User: The target is an HPr family phosphocarrier protein from Enterobacteriaceae.

Target sequence: MPTQISYTQDIILPNEHGLHARPATALVKLIKTFTSEIMISNLNGSGDNVNGRSMMKVVALGVKKGHCMRFTATGEDAQQAIETIAKEIENGLGE

Starting antibody Fv, numbered sequentially along each chain: VH: EVQLQQSGAELVKPGASVKLSCTASGFDNDVPFMHWVKQRPEQGLEWIGRILLEGDDIKYDPKFQGKATITADTSSNSAYLQLSSLTSEDTAVYYCSRTGVRMYLKYWGQGTLVTVSA VL: DIQMTQSPSSLSASLGGKVTITCKASQDVYHNLAWYQHKPGKGPRLLIHYASSLQPGIPSRFSGSGSGRDYSFSISNLEPEDIATYYCLQYYYLYTFGGGTKLEIK

Expert: All structures and outcomes here are computed rather than measured, with each effect coming from a comparison of predicted interfaces.

User: VL H31, in CDR-L1, rests against target Y7. What does H31N do?

Expert: Predicted affinity is much lower. Asparagine only grazes Y7, although VH M103 gains contact with target C68. The histidine ring probably offers the tyrosine a broad face that a small amide cannot match.

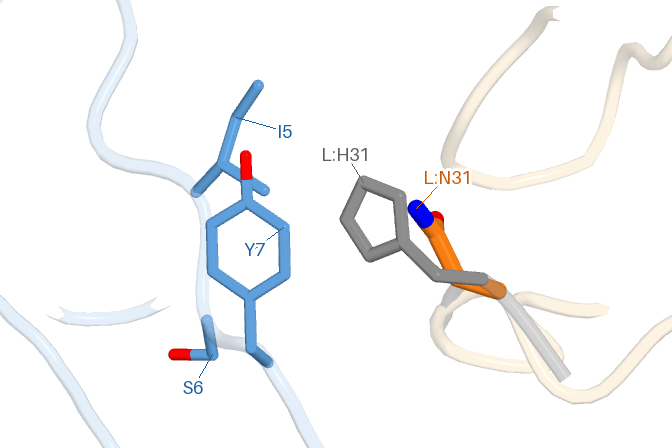
VL H31N near target I5, S6 and Y7, with the old side chain gray, the new one orange and target residues blue. The close-ups each come from a single predicted structure, whose polar contacts are dashed; a bond that most other predictions lack is treated as absent in the text.

User: VH F33, in CDR-H1, packs against target I12. How does F33D fare?

Expert: It is a large predicted loss. The variant has no reliable pose, so its contacts are unknown. Replacing an aromatic ring with a charge beside isoleucine likely disrupts hydrophobic packing.

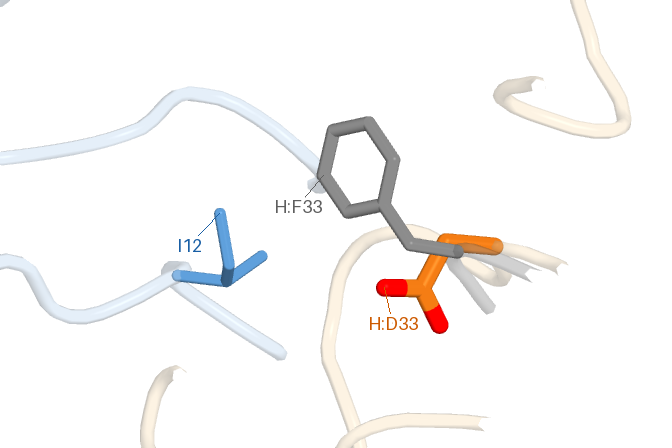
VH F33D, overlaid on the parent pose, beside target I12.

User: VH E54, in CDR-H2, has no consistent contact with the target. What about E54L?

Expert: The variant ranks better and becomes the parent sequence. Leucine lies against target K65, perhaps using the hydrocarbon stretch of the lysine. Elsewhere, VL Y92 gains a backbone hydrogen bond to target R70 and VL S53 loses its bond to target E83, so the cause may not be purely local.

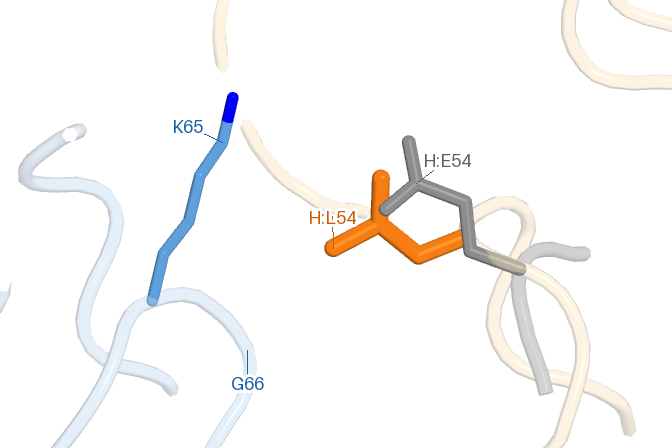
VH E54L with target K65 and G66.

User: In this parent, VH R102 of CDR-H3 forms salt bridges with target E83 and E90 and touches A86. What happens with R102K?

Expert: The edit is computed to be strongly unfavorable. Lysine keeps the A86 contact and the E90 bridge but loses E83. Arginine's longer reach and wide charged tip probably let it span both glutamates on this helix.

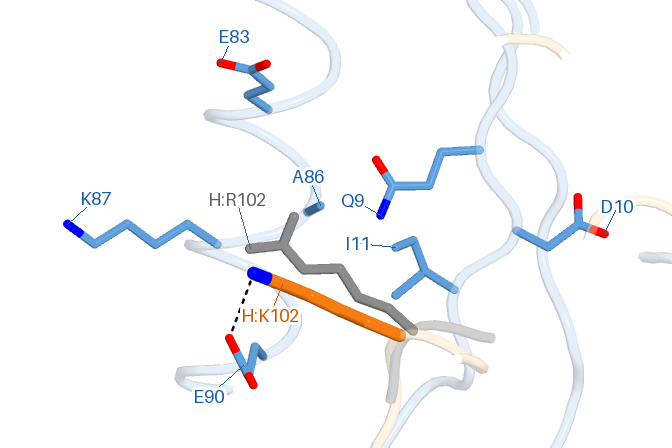
VH R102K among target residues including E83, A86 and E90.

User: VL Y30, in CDR-L1, lies over target S6 and T8. What does Y30T change?

Expert: Predicted affinity is about the same, so the parent sequence stays. Threonine just brushes T8, and VL Y92 loses its hydrogen bonds to target R70. Neither the ring nor those bonds appear essential.

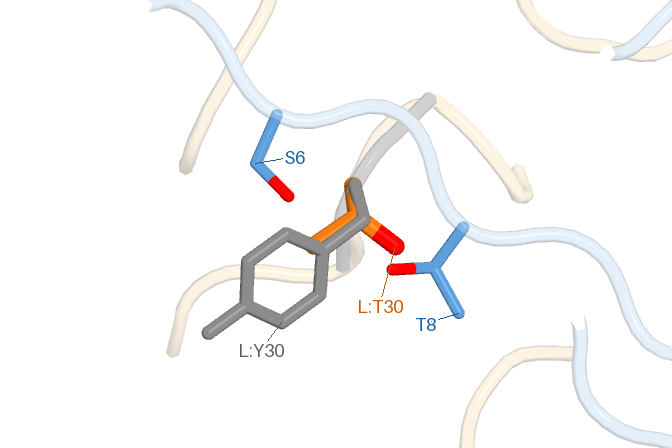
VL Y30T beside target S6 and T8.

User: VH V101, in CDR-H3, contacts target I11, I12, P14 and E90, with a backbone-to-backbone hydrogen bond to I12. And V101L?

Expert: This is a predicted gain, and it joins E54L in the parent sequence. Leucine keeps the backbone bond and the packing on I12, P14 and E90, though not I11. It may fill the space more snugly, but no new contact explains the result.

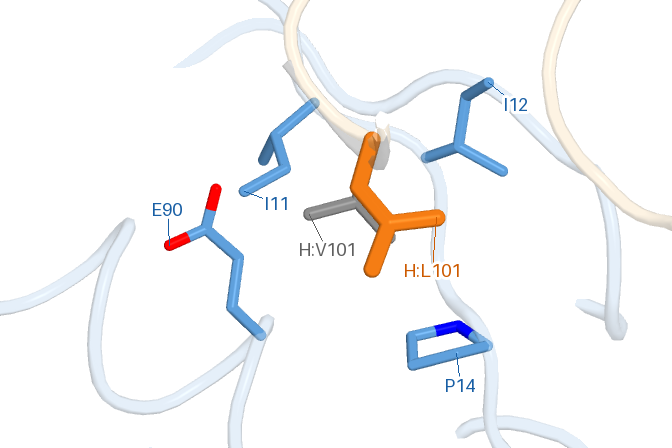
VH V101L with target I11, I12, P14 and E90.

User: VH L52, in CDR-H2, sits against target G66. How does L52D compare?

Expert: It ranks worse. Aspartate finds no stable contact, and VH D57 loses its hydrogen bond to target N44. Glycine leaves a flat patch of backbone that leucine can cover, probably a poor setting for a short, charged side chain.

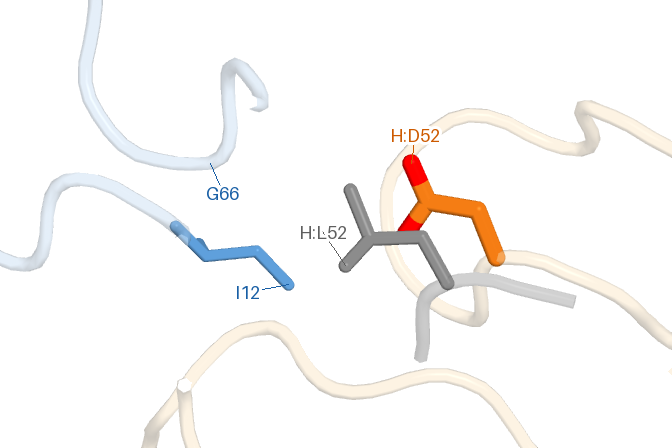
VH L52D near target I12 and G66.

User: VH M103, in CDR-H3, packs against target D10, I12 and C68. What comes of M103L?

Expert: The edit is computed to be roughly neutral and is not kept. Leucine touches the same residues, suggesting that hydrophobic bulk matters more here than methionine's sulfur or flexibility.

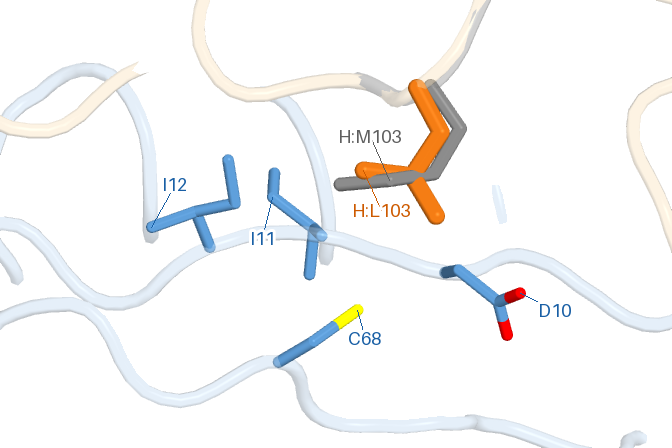
VH M103L with target D10, I11, I12 and C68.

User: Back at VL Y30, which covers target S6 and T8, what does Y30R do?

Expert: It ranks about level with the parent sequence, which keeps tyrosine. Arginine holds both contacts and adds a hydrogen bond to T8, while VL Y92 loses one to target R70. An extra hydrogen bond need not bring a net benefit.

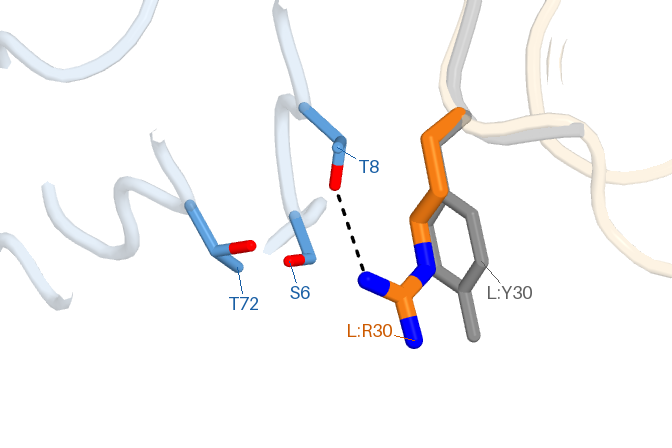
VL Y30R near target S6, T8 and T72.

User: And VL Y30W, putting a larger ring by target S6 and T8?

Expert: There is no clear predicted gain or loss, and tyrosine stays. Tryptophan packs on T8 alone. With small, charged and aromatic side chains all faring alike, this position seems to contribute little.

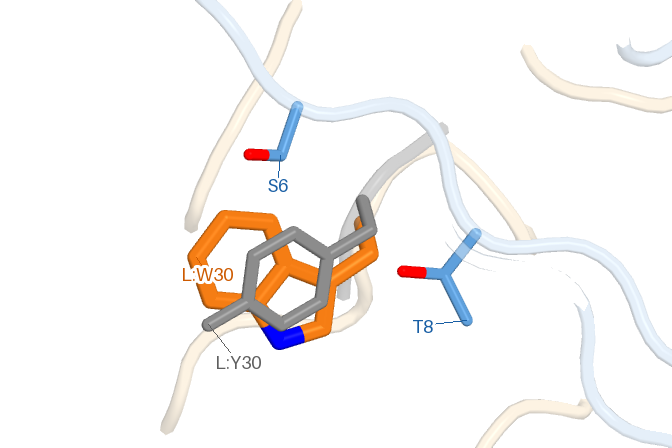
VL Y30W beside target S6 and T8.

User: VH D57, in CDR-H2, hydrogen-bonds to target N44. What is the effect of D57G?

Expert: Predicted affinity hardly moves, and the edit is not adopted. Glycine makes no lasting contact, so the bond to N44 looks dispensable, perhaps because water serves these polar groups equally well.

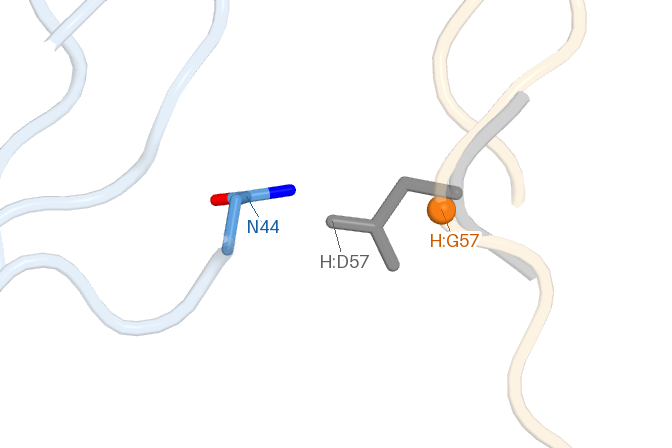
VH D57G near target N44.

User: VH L54 only grazes target K65 in the current parent. How about L54F?

Expert: The variant ranks about the same, so leucine remains. Phenylalanine touches K65 just as lightly. Either hydrophobic residue seems to serve, and the earlier predicted gain may owe as much to removing glutamate as to adding packing.

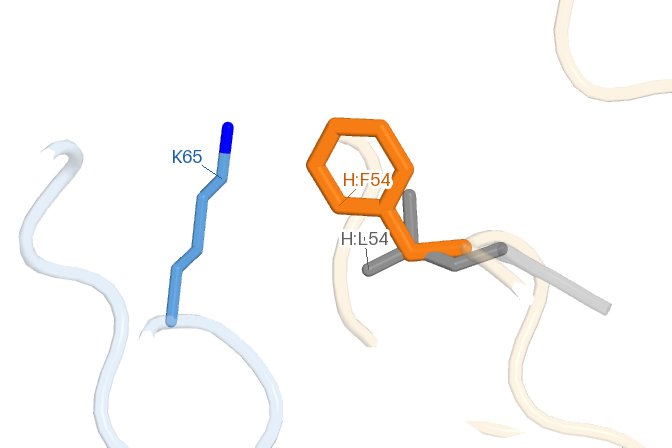
VH L54F beside target K65.

User: VH G100, in CDR-H3, makes only faint contact with target I12. What does G100R do?

Expert: It ranks far worse, and no dependable pose emerges. There may be no room for a long, charged side chain, which could displace the neighboring loop residues VH L101, R102 and M103.

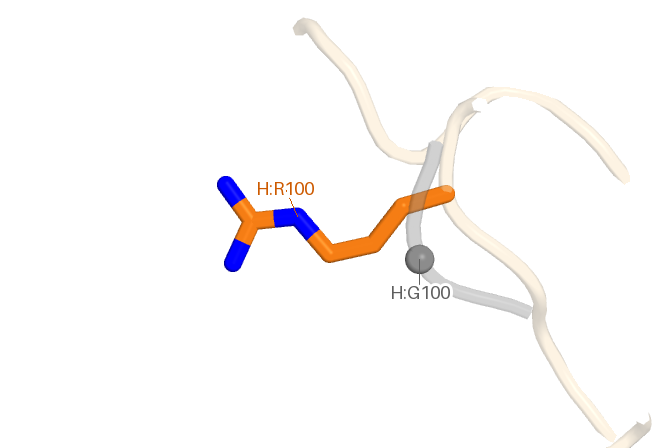
VH G100R overlaid on the parent pose, with no target residue close enough to draw.

User: VH P32, in CDR-H1, also just brushes target I12. What about P32A?

Expert: Predicted affinity is higher, and the edit enters the parent sequence. Alanine itself still only brushes I12, but VH V31 gains contact with target P14, VH F33 reaches target C68, and VH R102 hydrogen-bonds to target Q9. Removing proline's backbone constraint may let the surrounding residues settle closer.

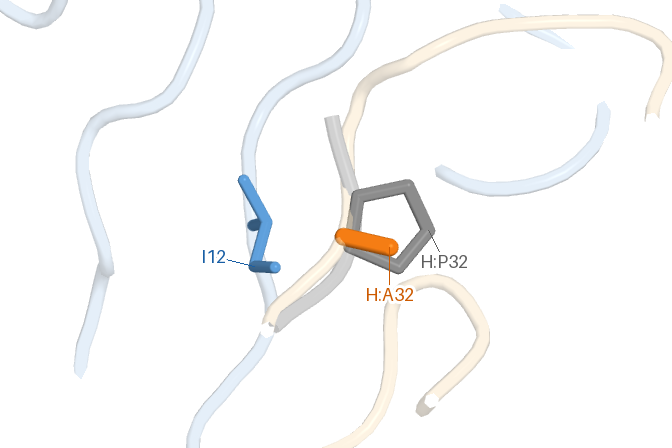
VH P32A near target I12.

User: Returning to VH G100 and its light touch on target I12, how does G100S fare?

Expert: It is computed to be about neutral, so glycine stays. Serine contacts I12 just as faintly, and VH R102 loses some packing against target E90. Taken with G100R, this suggests room for a small side chain but not a large, charged one.

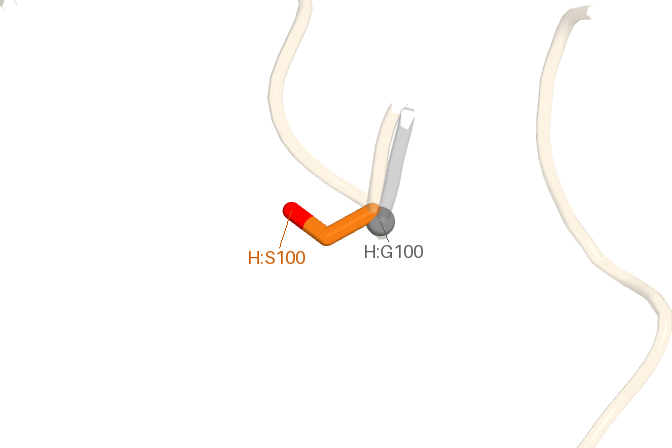
VH G100S, with no target residue close enough to draw.

User: Which design is best overall, and what does this target want from a binder?

Expert: The best design carries VH P32A/E54L/V101L. It ranks far better than the start and has a confidently predicted interface.

Its sequence is: VH: EVQLQQSGAELVKPGASVKLSCTASGFDNDVAFMHWVKQRPEQGLEWIGRILLLGDDIKYDPKFQGKATITADTSSNSAYLQLSSLTSEDTAVYYCSRTGLRMYLKYWGQGTLVTVSA VL: DIQMTQSPSSLSASLGGKVTITCKASQDVYHNLAWYQHKPGKGPRLLIHYASSLQPGIPSRFSGSGSGRDYSFSISNLEPEDIATYYCLQYYYLYTFGGGTKLEIK

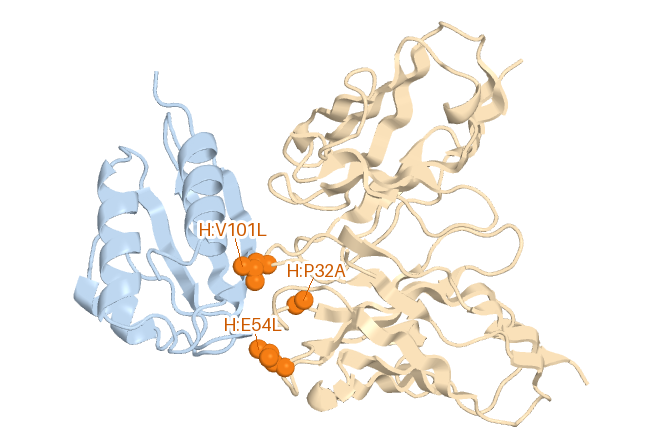
The whole final complex, with the target pale blue, the binder pale orange and side chains that differ from the start as orange spheres.

The predictions favor hydrophobic cover around target I12, P14 and C68. That means phenylalanine at VH 33, leucine over valine at VH 101, whose backbone bonds to I12, and methionine or leucine at VH 103. Alanine is preferred to proline at VH 32. Beside target G66 and K65, they favor leucine at VH 52 and leucine or phenylalanine at VH 54.

On the target's helix, they favor arginine at VH 102, bridging E83 and E90. Along its strand, they favor histidine at VL 31 against Y7. VL N32 and Y50 also hydrogen-bond to the backbone of target T8, though no variant tests them. VL 30 accepts varied side chains, and VH 57 can give up its hydrogen bond.

The predictions argue against acidic residues at VH 33, 52 and 54, lysine at VH 102, asparagine at VL 31, and arginine at VH 100, where a small glycine or serine fits.